# Side-chain requirements of a minibinder against a metallo-beta-lactamase domain

The surface covered by the binder is a largely hydrophobic stretch of beta strands, bordered by loops that carry acidic residues. It belongs to a metallo-beta-lactamase domain-containing protein from Pseudomonadota. All structures and binding effects described here are computed, and none has been measured.

Target sequence: MPDCIRIGDIDVRVVDQPHGNITSAGLRFDSNDKSIGYATDFHEMTSDMRALYTGLDLWVVDALRRAPHPTHPNLDAVLEWAGELAPRHTVLVHMDQSMDYAALSAALPKSIEPGYDGMEVL

Starting design: GLDRIRFGSARALAADDPELARSVELADRIAREVRREHPELVRNPADFERELLRRFAEEGLSTGEFQFLKQLAEAWSLVRRLLNR

Structure prediction before any mutation:
């Protein structure tokens, strides 16, 4: 996998993420006015991933369910990482049916929002 | 919600990288063929992904390359709206 790609005015940085027995891609997009991280299909937060996802305006992150899962993070793990990384805004994606949007929206900090089909990201 | 893999959305990102562009085009072609030949798989993302992986292997592409292209296309479909691209 490439470590860095520049396309137009956007820099894309890539790091490996553990995903069960395979490797997935952690992605960070930087433009002149925004930094966006995309963290899906992983089960563990490595030091390289923490470095990639620091200082973000928006972090899009896999939060499959509340209960632990062997190859995806659960909600509590994601909340802990979001607290450490302190992105300005966090959107939860790849949630299973146990993750009710209304219940999550009521319980989450204002900086963290569950995603849904057709959502316009803030 | 249920995400459908749409590799073609990453084509714009690949404009300045011919090797990446070829990989995106191949992935997009494979996905279109699977949707055409096996429309029943579209309703089951796990089965659809499994078939895509099988087809990628036939073309000599690794699981790692599949994961990268899939995640790049998914990310770009969101990020391009956020960056007004």
């Amino acid at each position: 996998m490439p470590d860095c790609i520049r396309i137009g005015d956007i820099d894309v940085r890539v790091v490996d993420q553990p995903h069960g027995n395979i490797t997935s891609a952690g992605l960070r997009f930087d433009s002149n006015d925004k930094s966006i991280g995309y963290a899906t299909d992983f089960h563990e937060m490595t030091s390289d991933m923490r470095a990639l996802y620091t200082g973000l305006d928006l972090w899009v992150v896999d939060a499959l369910r509340r209960a632990p899962h062997p190859t995806h993070p659960n909600l509590d793990a994601v909340l802990e990482w979001a607290g450490e990384l302190a992105p300005r805004h966090t959107v939860l994606v790849h949630m299973d049916q146990s993750m009710d949007y209304a219940a999550l929206s009521a319980a989450l900090p204002k900086s963290i929002e569950p995603g849904y089909d057709g959502m316009e990201v803030l | 919600g249920l995400d459908r893999i749409r590799f073609g959305s990453a084509r714009a990102l690949a404009a300045d990288d011919p090797e990446l562009a070829r990989s995106v085009e191949l992935a997009d072609r494979i996905a279109r063929e699977v949707r055409r030949e096996h429309p029943e798989l579209v309703r089951n993302p796990a089965d659809f992904e499994r078939e895509l992986l099988r087809r990628f292997a036939e073309e000599g592409l690794s699981t790692g390359e599949f994961q990268f292209l899939k995640q790049l296309a998914e990310a770009w479909s969101l990020v391009r709206r956020l960056l007004n691209r």

The design is an 85-residue helical minibinder that meets the target mainly through its fifth helix. Each candidate adds swaps to the current lead, the best design so far, and is judged against it. Target residues are labelled as such, and all other residues belong to the binder.

## 1. K70A and A75H

The K70A and A75H variant is predicted to reduce affinity sharply. In helix 5, K70 forms a salt bridge with target D41, which alanine cannot keep. A75 sits against target F29 and Y38, whereas histidine retains only the tyrosine, and the binder shifts. Lost charge pairing and crowding are both plausible causes. The starting design remains the current lead.

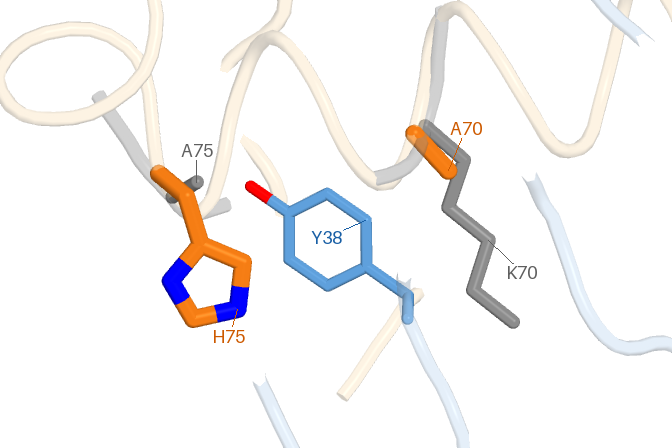
A75H and K70A with target Y38, the old binder laid onto the new pose, with old side chains gray, new ones orange and target residues blue. The close-ups each come from a single predicted structure, whose polar contacts are dashed; the description keeps to bonds found in a majority of the models.

## 2. D3E and R81K

For D3E and R81K, predicted binding is steady. Loop position 3 has no lasting target contact with either acid. R81, in helix 5, only grazes target M119, and lysine lets that contact go at little apparent cost. Neither swap is kept.

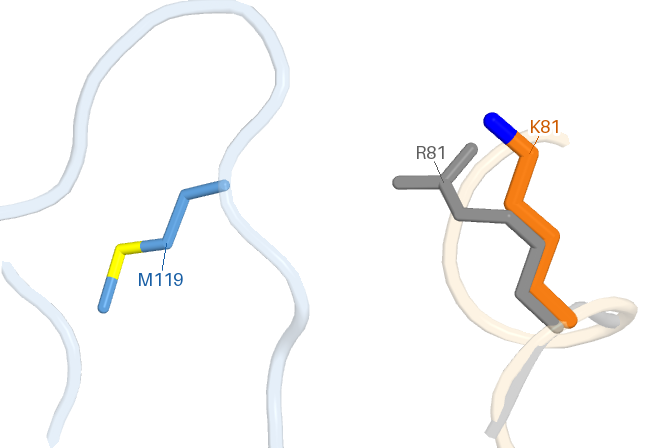
R81K with target M119.

## 3. L20F and V79L

L20F with V79L is expected to be detrimental to binding. Phenylalanine loses the faint contact between L20, in helix 2, and target I5. Leucine at 79 meets target F29 and I36 as valine does, but the pose shifts: L83 leaves target K34, while R43 reaches target Q97 and P45 reaches target L64 and H94. The longer leucine may displace helix 5, although its effect is not isolated. Both swaps are dropped.

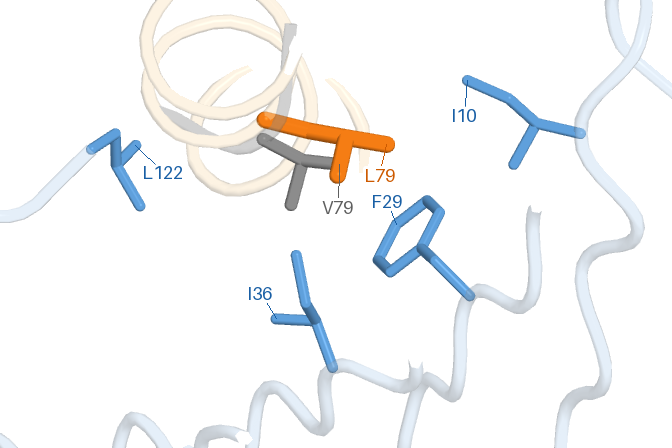
V79L with target I10, F29, I36 and L122.

## 4. E65D and S77P

The model gives improved binding for E65D and S77P. Neither original residue, both in helix 5, holds a steady target contact, but the shorter aspartate hydrogen-bonds to the backbone of target M1. Elsewhere, Q71 and L72 settle against target L27, and R81 bonds to the backbone of target M119.

P77 stays clear of the target. Proline tends to bend a helix and might adjust how this one lies, but the credit cannot be divided. Both swaps enter the current lead.

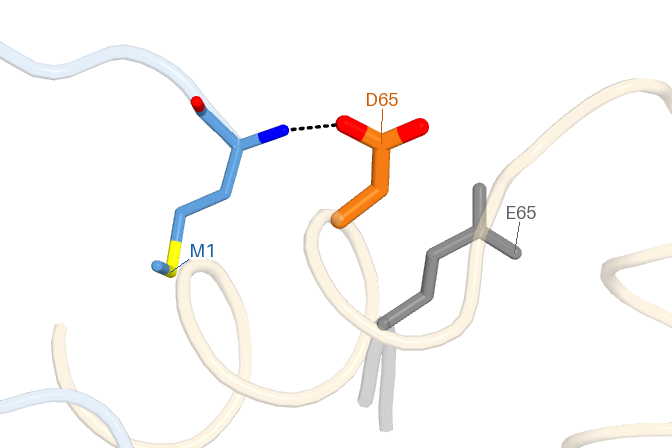
E65D with target M1.

## 5. F68W and L83A

F68W with L83A is computed to be a strongly affinity-reducing change. F68 lies against target M1, P2, V14 and L27, and tryptophan exchanges the last of these for target I5. At the end of helix 5, L83 fills a site lined by target I10, S31, K34 and I36, where alanine offers only a backbone hydrogen bond to the lysine. The salt bridge from R85 to target D9 also goes, as do the bonds from D65 and R81 to the target backbone. Emptying the leucine's site probably contributes, and the pair is discarded.

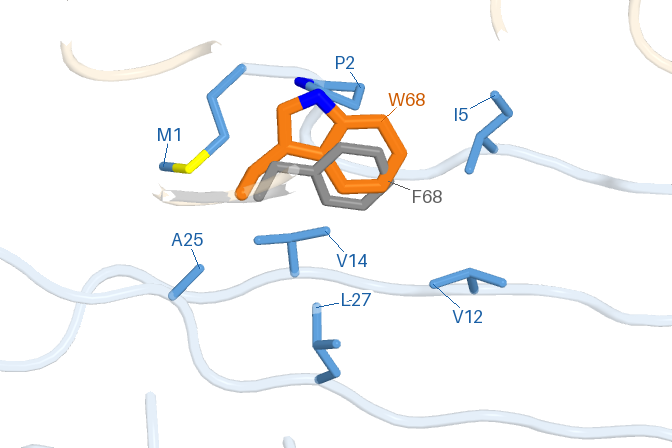
F68W with target M1, P2, I5, V14 and L27.

## 6. L72H and L82A

With L72H and L82A, modelled binding is lower. L72 covers target L27 and F29, while L82 touches target I36, L58 and V121 and makes a backbone hydrogen bond to target K34. Neither replacement keeps a steady contact, and the binder adopts a different pose. One or both leucines seem to hold helix 5 on the hydrophobic strands, and both are retained.

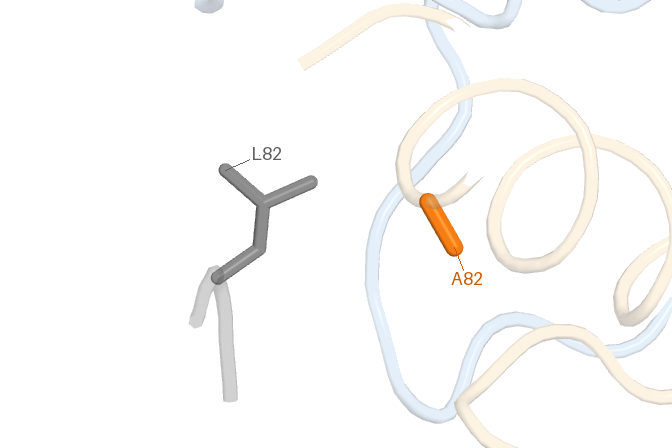
L82A, with the old binder laid onto the new pose and no target residue near enough to draw.

## 7. D16S and Q71A

D16S and Q71A are predicted to benefit binding. In helix 1, serine gains a hydrogen bond to the backbone of target G8, where aspartate has no stable partner. In helix 5, alanine gives up the hydrogen bonds of Q71 to target A25 and T40 but still rests against target A25 and L27, and Q67 gains contact with target T23.

Burying a polar group costs its interactions with water, so the glutamine's bonds may bring little net benefit. The gain could equally come from serine. Both swaps are carried forward.

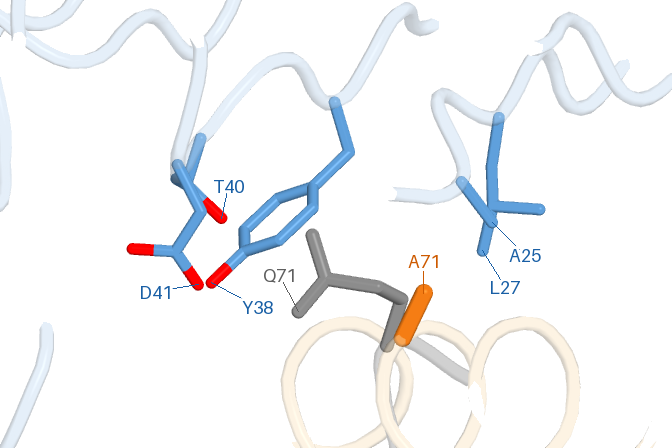
Q71A with target A25, L27, Y38, T40 and D41.

## 8. S23K and L78Y

For S23K and L78Y, the prediction is improved binding. Position 23, in helix 2, stays off the target. Tyrosine at 78 lies against target V60 as leucine does, while E74 gains a hydrogen bond to target Y38 and D65 loses its bond to target M1. The broader ring may cover this hydrophobic patch better, though the contacts do not clearly explain the gain. The current lead takes both swaps.

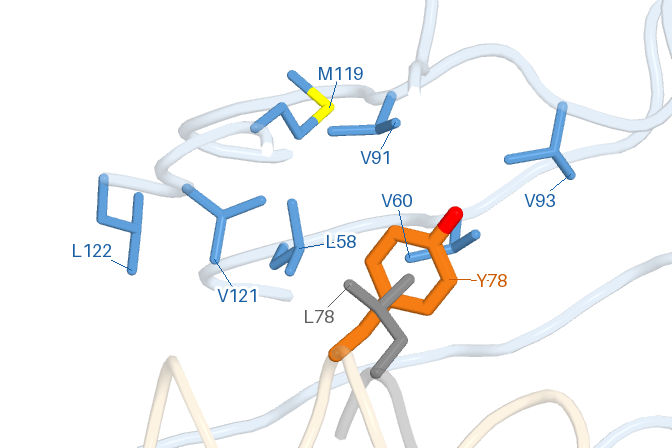
L78Y with target L58, V60, V91, V93 and V121.

## 9. A75R and Y78F

In the modelled complex, A75R with Y78F greatly reduces affinity. Arginine keeps the contacts of A75 with target F29 and Y38, reaches target L27, hydrogen-bonds to target T40 and pairs with target D41. F78 keeps target V60 and adds target Y38, but E74 loses its hydrogen bond to that tyrosine, and Q67 and F68 lose some packing. The added contacts may fail to repay the burial of a large charged group where a methyl fits. The candidate is set aside.

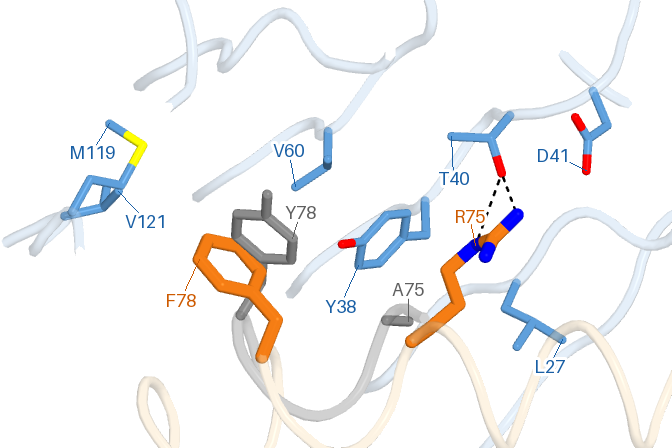
A75R and Y78F with target L27, Y38, T40, D41 and V60.

## 10. F68Y and A75N

For F68Y and A75N, predicted binding is much lower. Tyrosine preserves most neighbours of F68, trading target P2 for target I5. Asparagine loses the contact of A75 with target F29, and E74 parts from target Y38. Histidine, arginine and asparagine at 75 all accompany large losses, which suggests a need for a small nonpolar residue, although each comes with another swap. The current lead stands.

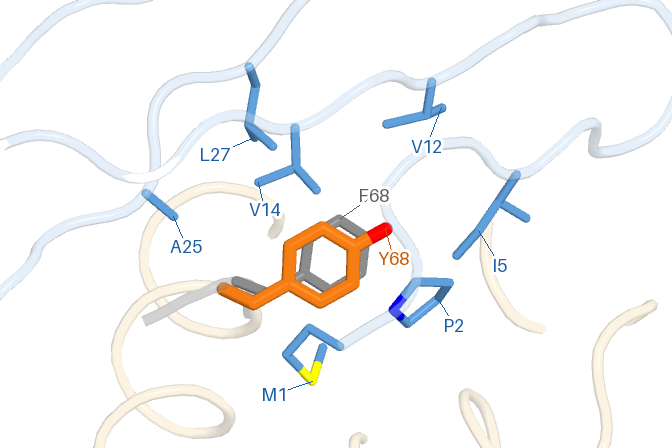
F68Y with target M1, P2, I5, V14 and L27.

## 11. A71E and R81E

A71E with R81E is expected to harm binding. Glutamate at 71 keeps the alanine's contacts and hydrogen-bonds to target T40, but brings a negative charge close to target D41. E81 loses the contact of R81 with target V121, and the links from E74 to target Y38 and from R85 to target D9 lose their hydrogen bond and salt bridge, respectively. Charge repulsion is a reasonable partial explanation. Neither swap is adopted.

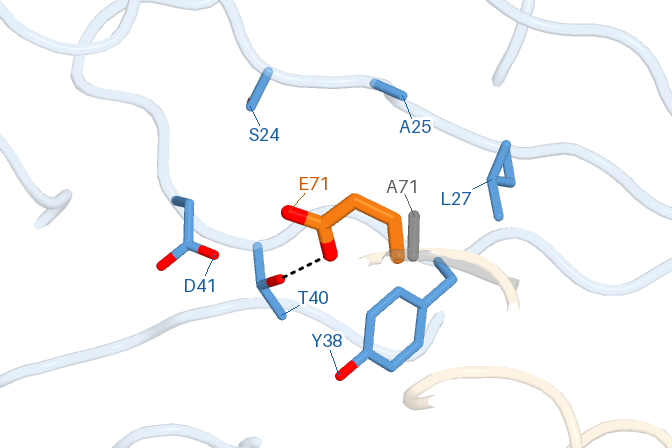
A71E with target A25, L27, T40 and D41.

## 12. E74M and R81Q

The model returns essentially unaltered binding for E74M and R81Q. Methionine stays against target Y38, giving up the glutamate's hydrogen bond but also removing a negative charge near target D41. Glutamine replaces the arginine's packing with hydrogen bonds to the backbone of target M119 and V121. These exchanges may cancel, and the current lead is unchanged.

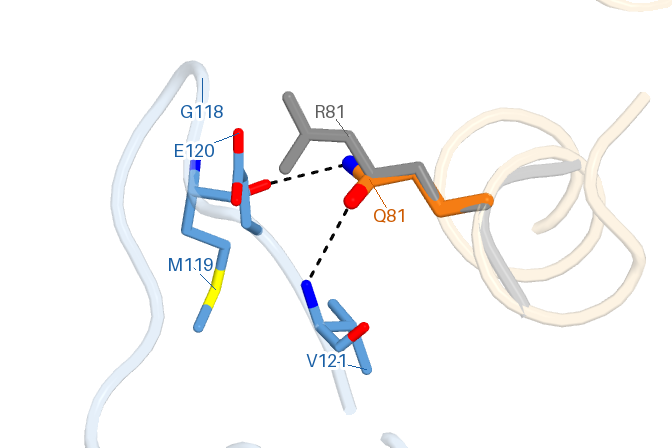
R81Q with target G118, M119, E120 and V121.

## 13. L72K and R81K

The L72K and R81K variant is predicted to reduce affinity. Lysine at 72 leaves the leucine's partners, target L27 and F29, for target I7, and K81 loses target V121. The bond from S16 to target G8 also disappears. Because R81K is tolerated in candidate 2, on an earlier background, the likelier cause is a charge placed at a hydrophobic site. Both swaps are dropped.

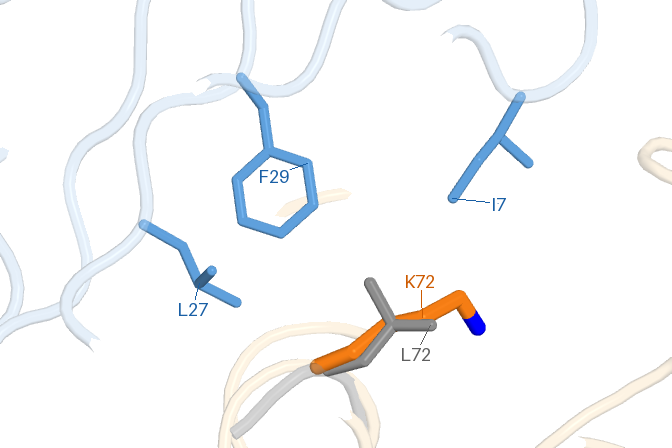
L72K with target I7, L27 and F29.

## 14. S9P and A71S

With S9P and A71S, computed binding holds steady. Position 9, in helix 1, has no lasting contact before or after. Serine at 71 keeps target A25 and L27, bonds to the backbone of the former and touches target Y38. A small uncharged residue seems to suffice here, with or without a hydroxyl. The swaps are not carried forward.

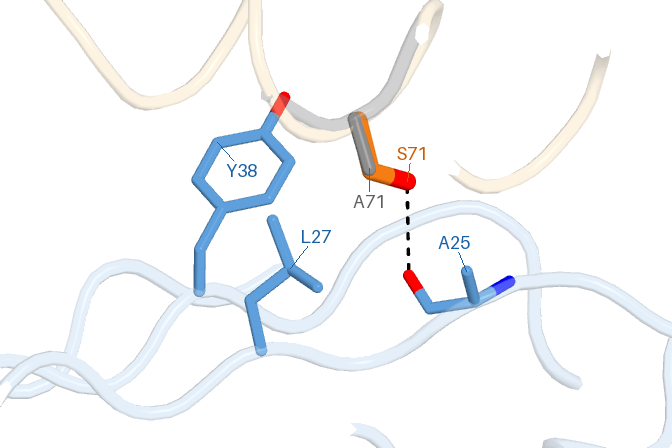
A71S with target A25, L27 and Y38.

## 15. L72K and E74M

L72K with E74M is predicted to be highly detrimental to binding. In the current lead, L72 contacts target L27 and F29, and E74 bonds to target Y38. The variant cannot be placed reliably on the target, so its contacts are unknown. E74M is tolerated in candidate 12, which points again to the lysine, perhaps aggravated by loss of the glutamate's hydrogen bond. The pair is discarded.

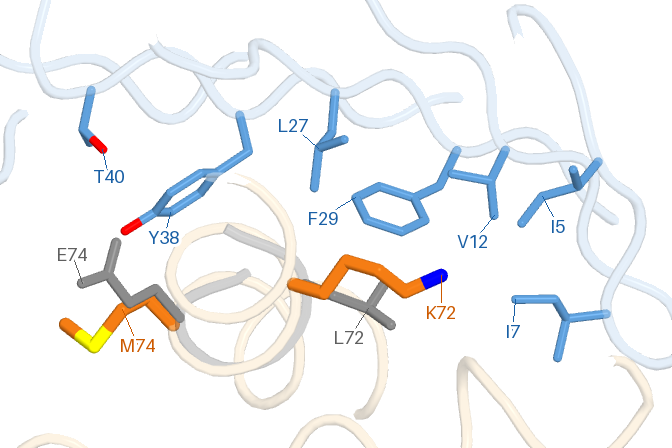
L72K and E74M with target I7, L27, F29 and Y38.

## 16. Q67L and L83F

The model indicates little change in binding for Q67L and L83F. Q67 lies against target T23 and S24, which leucine only brushes. Phenylalanine at 83 keeps all the leucine's neighbours and adds target F29 and D30. That site appears to accept a larger hydrophobic group, though a gain there could mask a loss at 67. The current lead is retained.

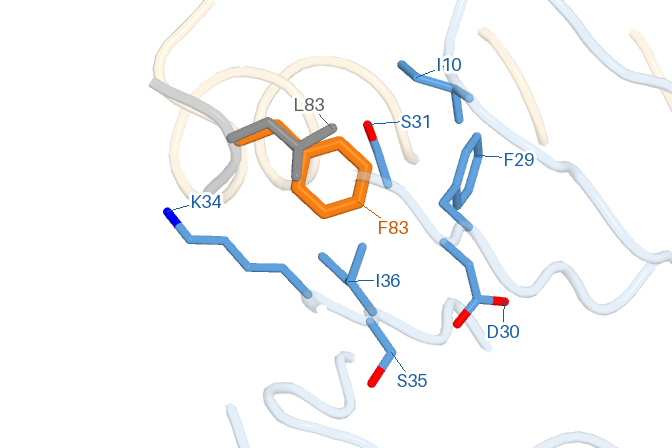
L83F with target I10, F29, D30, S31, K34 and I36.

## 17. F68H and R85N

F68H with R85N is modelled as an affinity-reducing change. Histidine touches target M1 and bonds to its backbone, but loses the phenylalanine's contacts with target P2, V14 and L27. At the binder's terminus, asparagine gives up the salt bridge to target D9 and the hydrogen bond to target S31, and merely skims target K34. Either loss could account for the result, and neither swap is kept.

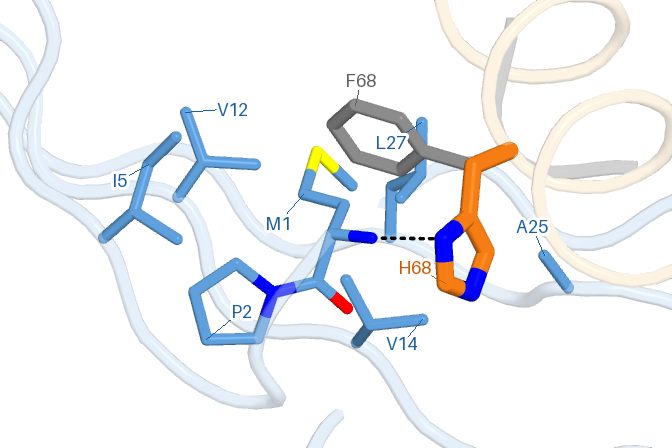
F68H with target M1, P2, V14 and L27.

## 18. L13V and L83A

For L13V and L83A, predicted binding is far lower. Valine preserves the contact of helix 1 with target I7, whereas alanine at 83 retains only a faint touch on target I10. L72 and W76 lose packing, and R85 loses its salt bridge to target D9. As in candidate 5, shortening L83 appears to loosen the interface beyond its own site. Both swaps are rejected.

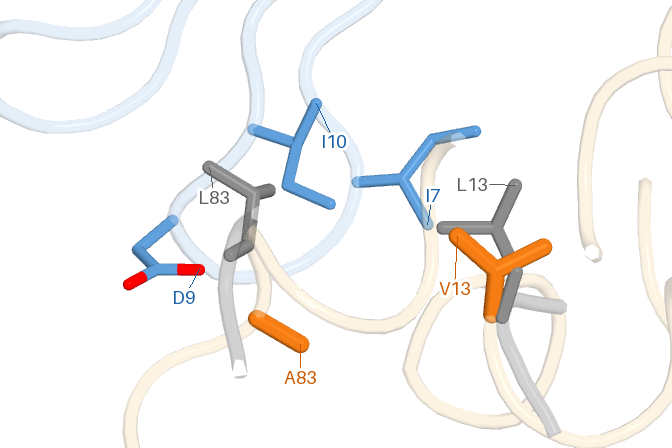
L83A and L13V with target I7, D9 and I10, the old binder laid onto the new pose.

## The best design and what the target favors

Candidate 8 is the best overall. It carries D16S, S23K, E65D, Q71A, S77P and L78Y, has a confidently modelled interface, and is predicted to bind far better than the starting design.

Final sequence: GLDRIRFGSARALAASDPELARKVELADRIAREVRREHPELVRNPADFERELLRRFAEEGLSTGDFQFLKALAEAWPYVRRLLNR

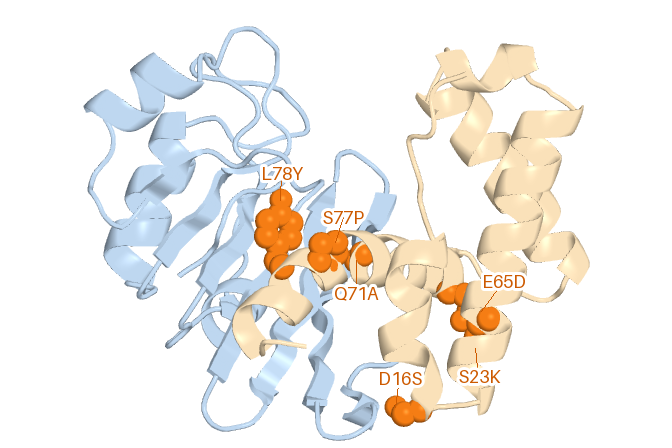
The final complex, with the target pale blue, the binder pale orange and side chains that differ from the start as orange spheres.

Since the swaps come in pairs, preferences at single positions are inferences. The predictions favor a hydrophobic face along helix 5: phenylalanine at 68 beside target V14, leucine at 72 over target L27 and F29, valine at 79 and leucine at 82 against target I36, and a bulky residue, leucine or phenylalanine, at 83. Tyrosine suits position 78 over target V60. Between these, small side chains fare best, with alanine at 75 and alanine or serine at 71.

Around this core, the favored design pairs K70 with target D41 and R85 with target D9, and bonds S16 to the backbone of target G8. Positions 67, 74 and 81 tolerate some variation. The predictions argue against larger polar residues at 75, polar or charged residues at 72, alanine at 83, and an acid at 71 beside target D41, even where such swaps add hydrogen bonds or a salt bridge.